# Reshaping a nanobody against an AraC/XylS-type protein

A tryptophan in a loop, near a helix lined with methionines, marks this site on an HTH araC/xylS-type domain-containing protein from Gammaproteobacteria. None of the nanobodies described here was made or assayed; their structures and binding outcomes were all computed.

Target sequence: MNQYDTILALLGWIESNLTKRLTIERVSDKSGYTKFHLQRMFKSVTGRSICAYIRGRQLSMAAMELRMTKRPIIDIAAAWHFDSQQSFTRAFKKQFGYTPARYRKSDDWELEGMEIPLYLVSVDVAACISK

Starting nanobody: QVQLQESGGGLVQAGGSLRLSCAASGSISAFLFIGWYRQAPGKEREFVAAIFLNGYILYADSVKGRFTISRDNAKNTVYLQMNSLKPEDTAVYYCAVPDLVGSAGFYWGQGTQVTVSS

A model of the two together, with the target as the first chain:
């Protein structure tokens, strides 16, 4: 199985398991590669570390939940496995440019900072690798 | 391009039910989610429900327990079952998908009117 096919399968698995606590150990075990080899392979294919990708996707799901529900921010942070509301706020602001509270109150959908599942753009990733 | 066609709207008495459908075509495999929004006269468009490709479902608090969203992947169709309808549910209902390629935003259908009389 080539490097591209391995990463595509992993992206699908990550997306199906985003609601779980996904550690590099769990992702490594699923892939059958060591953590170091997997990290290098994942970054080579996607341009991102595994952890940054997972966090970006989880923050994107949280952003949608912030806009769509009135669920307390601390509960959203916990549901997406952040250790504290403070760590959630910091990571969220880095990705979206707004605190969770401000993002929730915006009048329009803010899609800037929204990170989509990479398997939805797999043609572009495949093209980059194949060259 | 994505094309969205809503159907199933109509006039119903309070306490009644309607089922809305959103048939989607075009590059649907790239959709992160398909959602329902509504807009009452003189009000801003508001979120109702969404179903994600990964199976995650969200509801607005105002409809939770009364509305159920589902999808039929074979028909590329999303349904909104609306039970226990109230006059406050009166609005034009739109389905929407995010624009993953272009500028930030959504593709919208033309809408279907739902009117709930007391």
């Amino acid at each position: 199985m080539n490097q591209y096919d391995t990463i595509l399968a992993l992206l699908g698995w990550i997306e199906s398991n985003l609601t779980k606590r996904l550690t590099i150990e769990r992702v490594s075990d699923k892939s059958g590669y060591t953590k170091f080899h997997l990290q290098r392979m994942f970054k080579s294919v996607t341009g991102r570390s595994i952890c940054a990708y997972i966090r970006g996707r989880q923050l994107s799901m949280a952003a949608m939940e912030l806009r769509m529900t009135k669920r307390p921010i601390i509960d959203i942070a916990a549901a997406w496995h952040f250790d504290s509301q403070q760590s959630f706020t910091r990571a969220f602001k880095k990705q979206f440019g707004y605190t969770p509270a401000r993002y929730r109150k915006s009048d329009d959908w803010e899609l800037e900072g929204m990170e989509i599942p990479l398997y939805l753009v797999s043609v572009d990733v495949a093209a980059c690798i194949s060259k | 391009q994505v094309q969205l066609q809503e159907s199933g709207g109509g006039l119903v008495q309070a306490g009644g039910s309607l089922r809305l459908s959103c048939a989607a075509s075009g590059s649907i495999s790239a959709f992160l989610f398909i959602g329902w929004y509504r807009q009452a006269p003189g009000k801003e468009r508001e979120f109702v429900a969404a179903i994600f490709l990964n199976g995650y479902i969200l509801y607005a608090d105002s409809v939770k327990g009364r509305f159920t969203i589902s999808r039929d992947n074979a028909k590329n169709t999303v349904y909104l079952q609306m039970n226990s309808l109230k006059p406050e549910d009166t609005a034009v209902y739109y389905c929407a998908v995010p624009d993953l390629v272009g500028s930030a935003g959504f593709y919208w259908g033309q809408g279907t009117q739902v009117t709930v009389s007391s």

Residues are numbered sequentially along each chain, not by an antibody scheme. All substitutions fell in the nanobody's binding loops, CDR1 to CDR3, and the starting design was the first running best.

## Ala31, Val100 and Leu104

With alanine in place of Phe31, valine in place of Leu100 and leucine in place of Ala104, predicted affinity came out behind the running best. Of the original residues, only Leu100 had reached the target, grazing its Ile116. The mutant could not be placed reliably, leaving the loss unexplained.

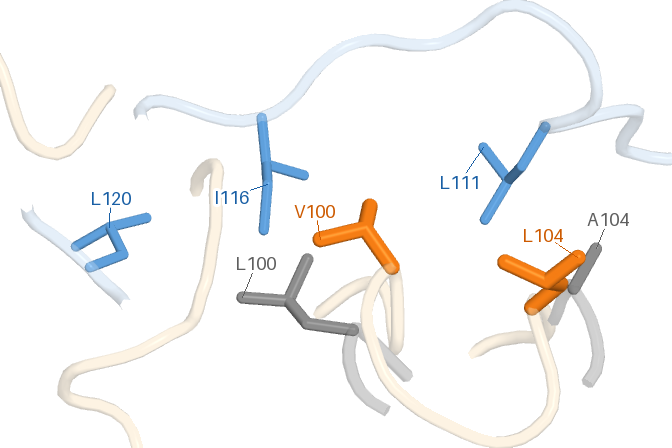
Substitutions to Val100 and Leu104 (old side chains gray, new orange), with target Leu111, Ile116 and Leu120 (blue). Dashes in these pictures mark polar contacts in a single prediction; only those that persist from model to model count as bonds in the text.

## Thr29, Phe56 and Thr104

Where threonine stood in place of Ser29 and Ala104, and phenylalanine in place of Tyr56, modelled affinity fell sharply. In CDR2, Tyr56 had packed against target Met61 and Trp80 and hydrogen-bonded to Glu65. Losing its hydroxyl may have mattered, but no dependable structure emerged.

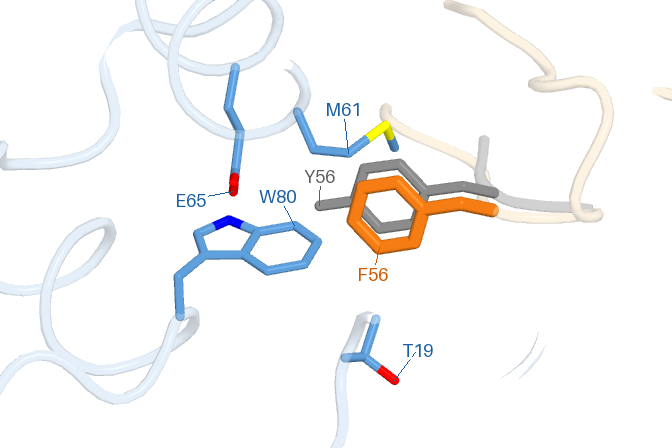
The Phe56 substitution, with target Met61, Glu65 and Trp80.

## Ile100, Val104 and Tyr106

Isoleucine in place of Leu100, valine in place of Ala104 and tyrosine in place of Phe106 gave a weaker predicted hit. Phe106 had rested on target Trp109, but this CDR3 mutant's position was too uncertain to show whether tyrosine did likewise.

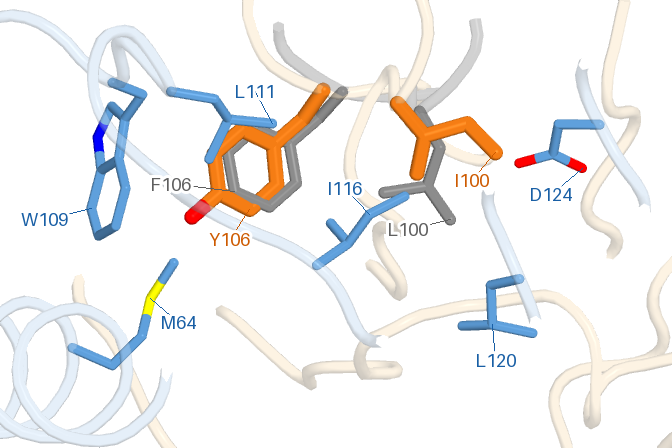
Substitutions to Ile100 and Tyr106, with target Trp109, Leu111 and Ile116.

## Ser53 and Val100

Serine in place of Leu53, with valine in place of Leu100, was a predicted improvement, and both were carried forward. Leu53 in CDR2 had only brushed target Tyr119 and Leu120, whereas the small, polar serine hydrogen-bonded to Tyr119. Val100 grazed target Leu111, and binder Ala50 gained packing on target Met68. The new bond plausibly helped, though neither substitution was tried alone.

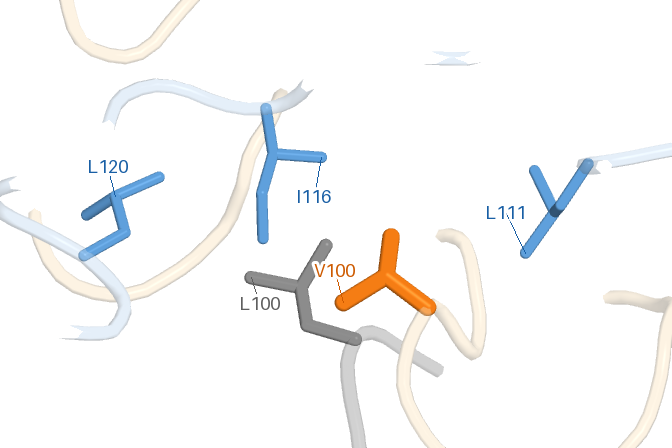
The Val100 substitution, with target Leu111, Ile116 and Leu120.

## Thr28, Gly101 and Leu104

Bearing threonine in place of Ile28, glycine in place of Val101 and leucine in place of Ala104, the nanobody was predicted to bind far less strongly. Only Ala104 had touched the target, lightly at Trp109, and without a trustworthy pose the cause stayed unclear.

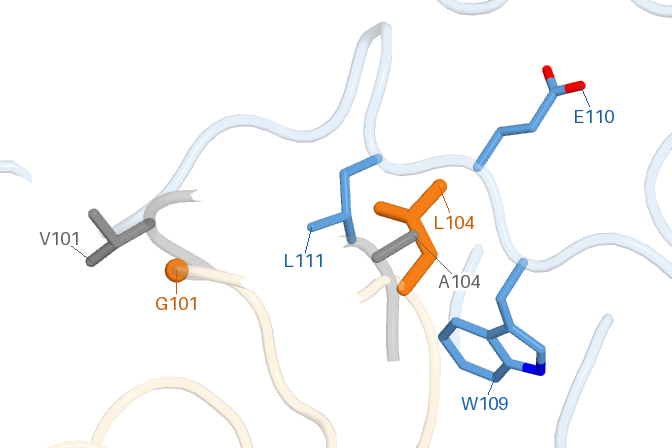
Substitutions to Leu104 and Gly101, with target Trp109, Glu110 and Leu111.

## Asp53, Thr99 and Phe104

With aspartate in place of Ser53, threonine in place of Asp99 and phenylalanine in place of Ala104, computed affinity trailed the running best. Asp53 kept a hydrogen bond to target Tyr119, Thr99 made no steady contact, and Phe104 gained packing on target Met64, Trp109 and Met114. Placing a charge at position 53 may have cost more than that packing returned.

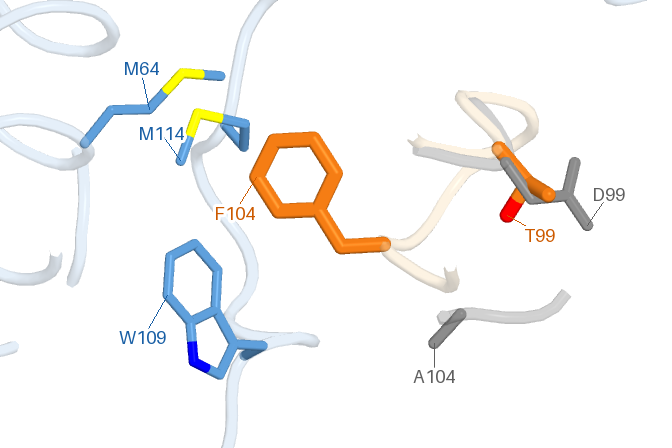
Substitutions to Phe104 and Thr99, with target Met64, Trp109 and Met114, the old binder overlaid on the new pose.

## Met53, Trp98 and Arg105

Where methionine stood in place of Ser53, tryptophan in place of Pro98 and arginine in place of Gly105, predicted affinity slipped. Met53 traded the bond to target Tyr119 for packing on Leu120, while position 98 shifted from target Trp109 to Met64, Leu111 and Met114. Binder Ala50 and Leu58 both left target Met68, perhaps outweighing the gains.

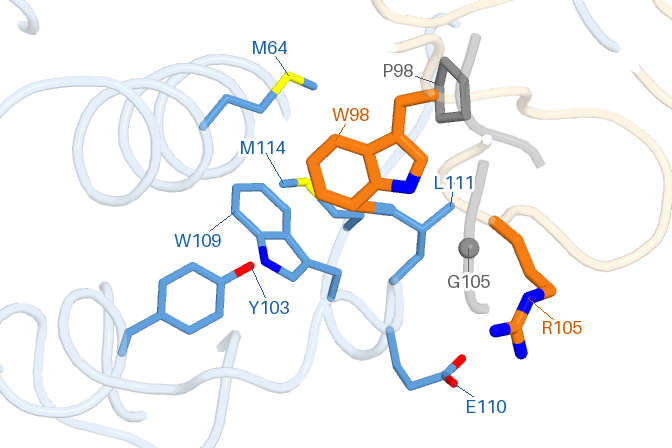
Substitutions to Trp98 and Arg105, with target Met64, Trp109, Leu111 and Met114.

## Gln29, Tyr52 and Tyr99

Glutamine in place of Ser29, with tyrosine in place of Phe52 and Asp99, gave a much weaker predicted hit. Phe52 had nestled against target Met61, Met64 and Met68. A hydroxyl may suit that greasy surface poorly, although the mutant's placement was unreliable.

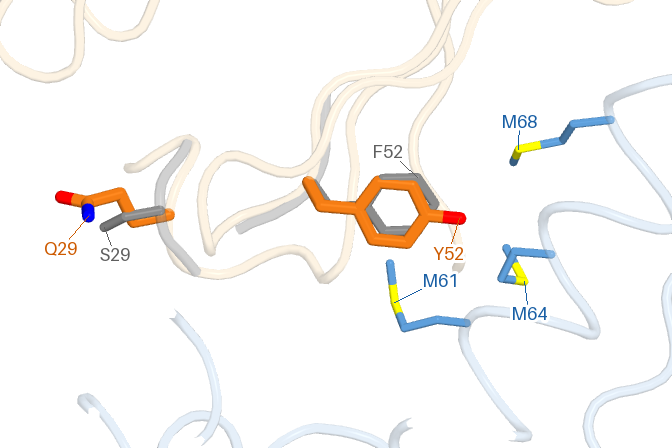
Substitutions to Tyr52 and Gln29, overlaid on the earlier pose, with target Met61, Met64 and Met68.

## Phe30, Tyr99 and Phe105

Phenylalanine in place of Ala30 and Gly105, with tyrosine in place of Asp99, was a large predicted impairment. Phe30 reached target Val123, but Tyr99 found no steady partner and Phe105 merely skimmed target Trp109. The added rings brought little packing, and binder Leu58 lost target Met68.

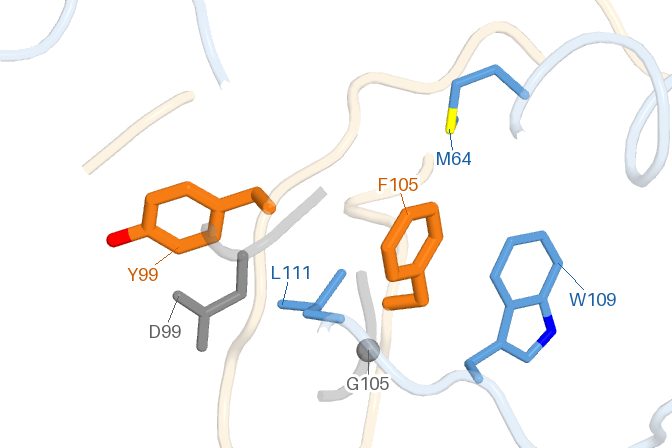
Substitutions to Phe105 and Tyr99, with target Met64, Trp109 and Leu111.

## Asn30 and Leu104

Bearing asparagine in place of Ala30 and leucine in place of Ala104, the mutant was expected to bind less strongly. Position 30 still grazed target Leu120, and Leu104 gained packing on target Leu111, so the contacts did not explain the decline.

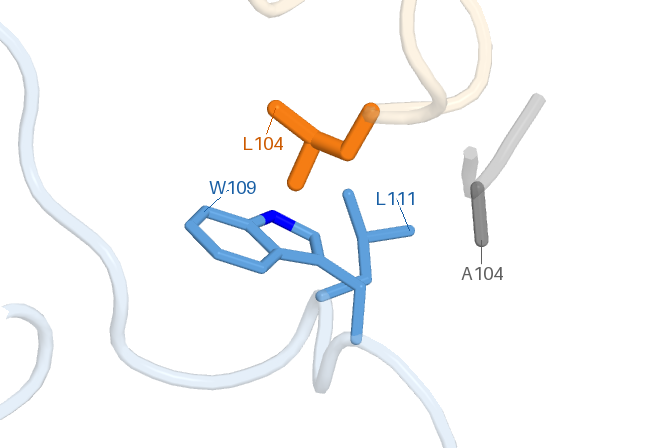
The Leu104 substitution, with target Trp109 and Leu111.

## Leu98, Ser102 and Leu104

With leucine in place of Pro98 and Ala104, and serine in place of Gly102, predicted affinity came out ahead, making this the running best. Pro98 had leaned on target Trp109; Leu98 instead met Met64 and Leu111, suitable partners for an aliphatic side chain. Ser102 and Leu104 made no steady contact. Elsewhere, binder Leu32 gained packing on target Met64, and binder Ser53 added a backbone hydrogen bond with target Tyr119, suggesting that the interface had resettled beyond CDR3.

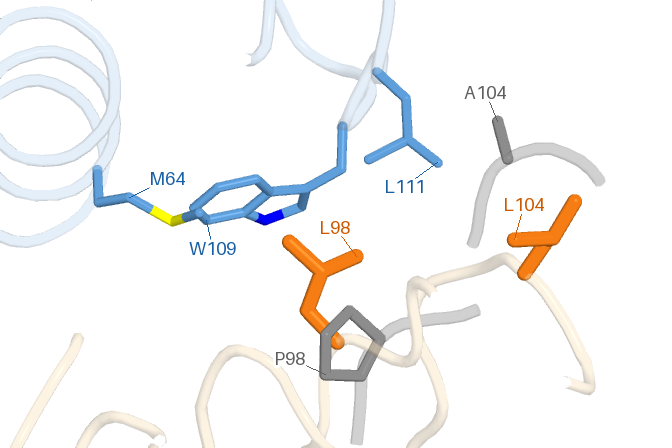
Substitutions to Leu98 and Leu104, with target Met64, Trp109 and Leu111.

## Trp53, Ile54 and His56

Where tryptophan stood in place of Ser53, isoleucine in place of Asn54 and histidine in place of Tyr56, modelled affinity dropped steeply. Ser53 and Asn54 had hydrogen-bonded to target Tyr119 and Glu15, respectively, and Tyr56 had covered target Thr19, Met61 and Trp80. No credible pose resulted, possibly because so much of CDR2's chemistry changed at once.

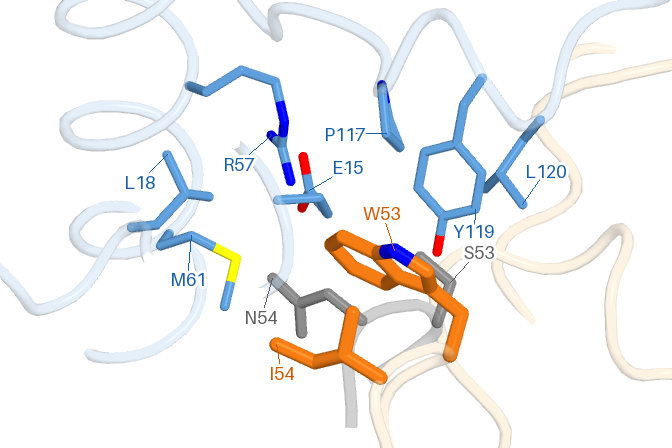
Substitutions to Trp53 and Ile54, with target Glu15, Met61 and Tyr119.

## Leu99, Ile105 and Leu106

Leucine in place of Asp99 and Phe106, with isoleucine in place of Gly105, gave a stronger predicted hit that became the running best. Leu106 preserved packing on target Trp109, while positions 99 and 105 still lacked steady contacts. The benefit may have been indirect: binder Leu104 now met target Trp109 and Glu110, and binder Leu32 met target Ile116, although some contacts with target Glu15, Met64 and Met68 disappeared.

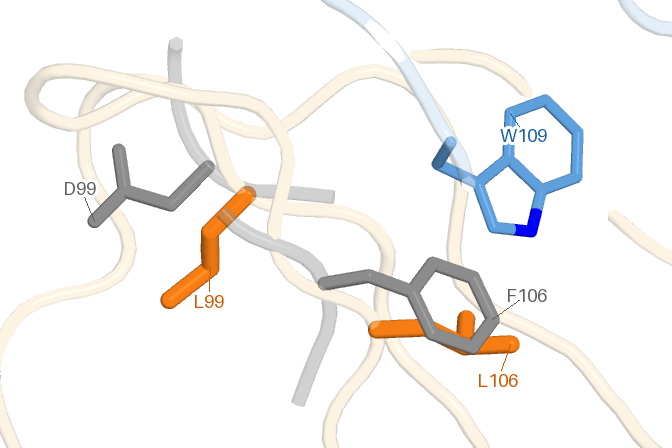
Substitutions to Leu106 and Leu99, with target Trp109.

## Phe32, Leu33 and Ile53

Phenylalanine in place of Leu32, leucine in place of Phe33 and isoleucine in place of Ser53 amounted to a severe predicted impairment. In CDR1, position 32 kept its partners, but position 33 lost target Trp109. Position 53 lost its bond with target Tyr119, and binder Phe52 and Leu58 parted from target Met68. Any of these losses could have contributed.

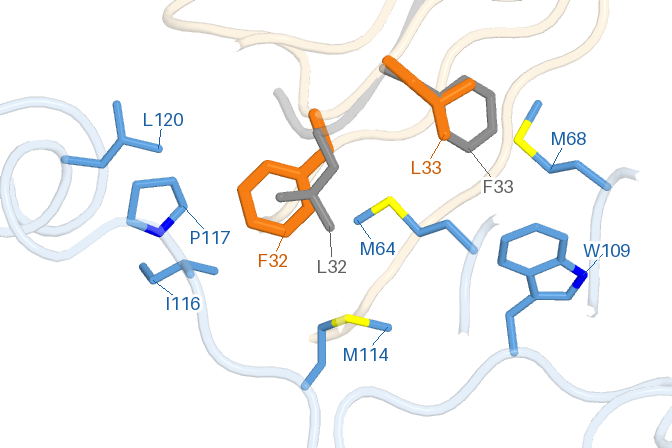
Substitutions to Phe32 and Leu33, with target Met64, Met68, Trp109 and Ile116.

## Tyr33 and Tyr52

Bearing tyrosine in place of both Phe33 and Phe52, the nanobody was predicted to bind far more weakly. Both rings kept their packing, and Tyr52 even added hydrogen bonding to the target backbone. However, binder Ser53 lost its bond with target Tyr119, and binder Leu58 lost target Met68 and Thr69. Accommodating the hydroxyls may have displaced these other contacts.

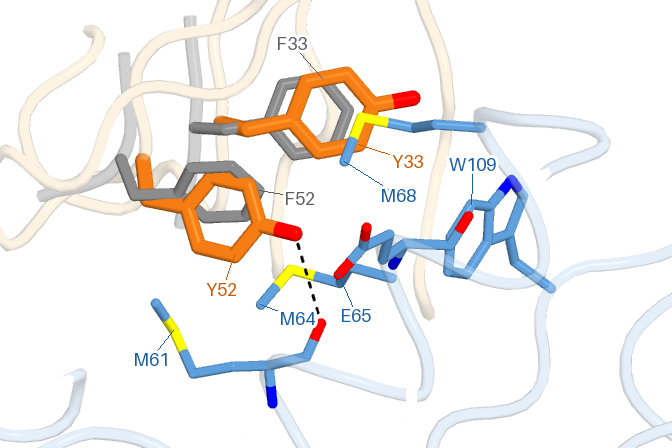
Substitutions to Tyr52 and Tyr33, with target Met61, Met64, Glu65, Met68 and Trp109.

## Phe53, Ser56 and Phe98

With phenylalanine in place of Ser53 and Leu98, and serine in place of Tyr56, computed affinity came out far behind. The pose was uncertain, but serine was probably too small to replace the tyrosine ring against target Thr19, Met61 and Trp80.

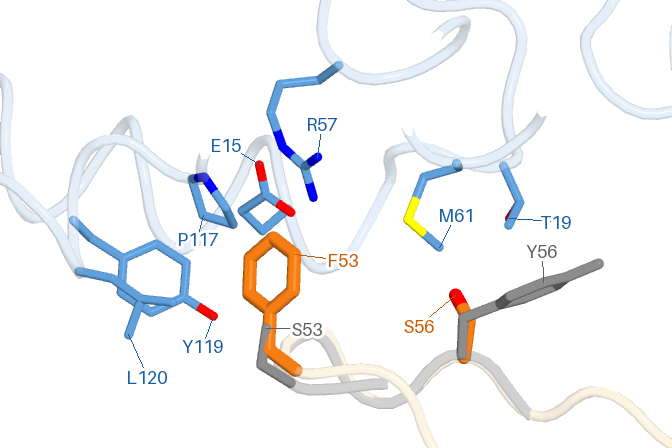
Substitutions to Phe53 and Ser56, overlaid on the earlier pose, with target Thr19, Met61 and Tyr119.

## Leu33 and Ile58

Where leucine stood in place of Phe33 and isoleucine in place of Leu58, predicted affinity plunged. Position 33 again lost target Trp109. Ile58, branching closer to the backbone, kept target Glu65 but lost Met68 and Thr69. Binder Phe52 also left target Met68, suggesting that this patch depended on shape as well as hydrophobicity.

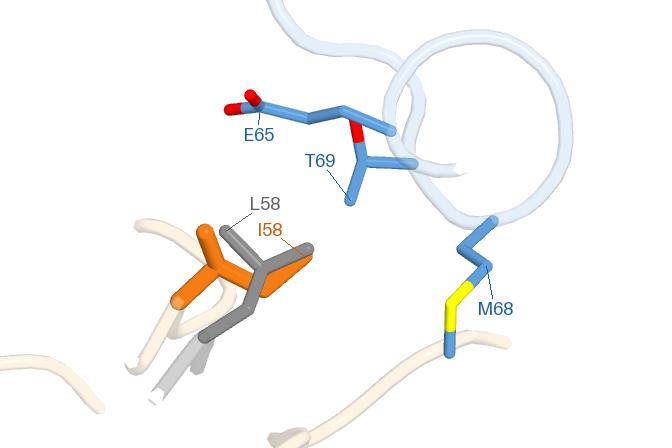
The Ile58 substitution, with target Glu65, Met68 and Thr69.

## Asp29, Met34 and Gln106

Aspartate in place of Ser29, methionine in place of Ile34 and glutamine in place of Leu106 gave a comparable predicted hit, which was not carried forward. Contacts at the CDR1 positions were unchanged. Gln106 kept packing on target Trp109 and added a hydrogen bond to it, perhaps offsetting the bond lost between binder Ser53 and target Tyr119.

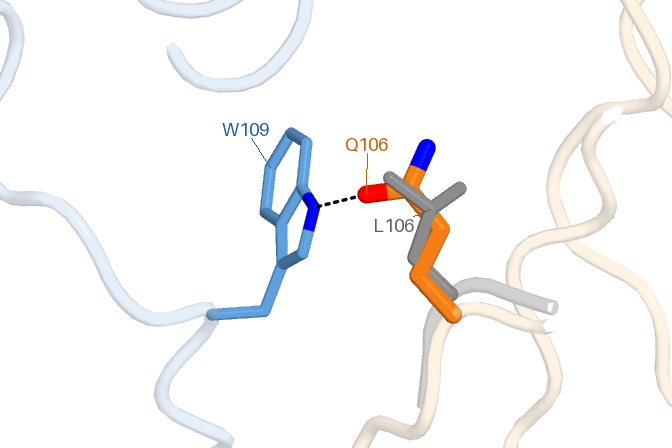
The Gln106 substitution, with target Trp109.

## What this target wants from a binder

The overall best design carried Ser53, Leu98, Leu99, Val100, Ser102, Leu104, Ile105 and Leu106. Its interface was modelled confidently, and its predicted binding was far better than the start's.

Final nanobody: QVQLQESGGGLVQAGGSLRLSCAASGSISAFLFIGWYRQAPGKEREFVAAIFSNGYILYADSVKGRFTISRDNAKNTVYLQMNSLKPEDTAVYYCAVLLVVSSLILYWGQGTQVTVSS

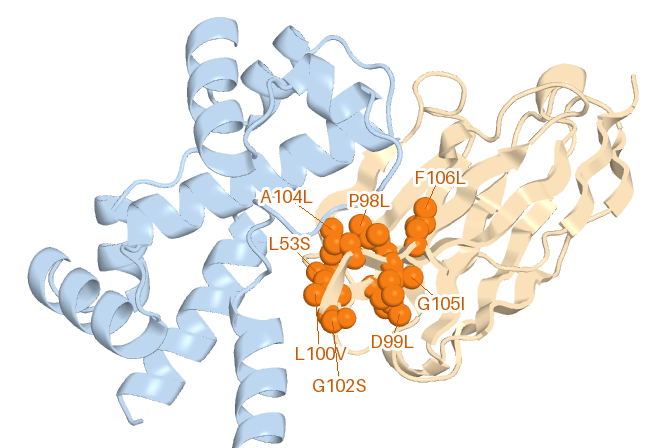
The final complex, target pale blue and binder pale orange, with substituted side chains as orange spheres.

The predictions favored hydrophobic cover for target Met61, Met64 and Met68, supplied by binder Leu32, Phe33, Phe52, Tyr56, Leu58 and framework Phe47. Alongside, they favored small polar residues, with Ser53 and Asn54 bonding to target Tyr119 and Glu15. In CDR3, they favored aliphatic side chains, with Leu98, Leu104 and Leu106 around target Trp109 and Val100 on target Ile116, though glutamine appeared tolerable at position 106.

They disfavored mutants with bulky residues at binder position 53, tyrosine at 52, replacements for Phe33 or Tyr56, or lost packing between Leu58 and target Met68. Because the substitutions came in groups, these preferences remain inferences: Leu104 appeared in several losing combinations before it was retained in another.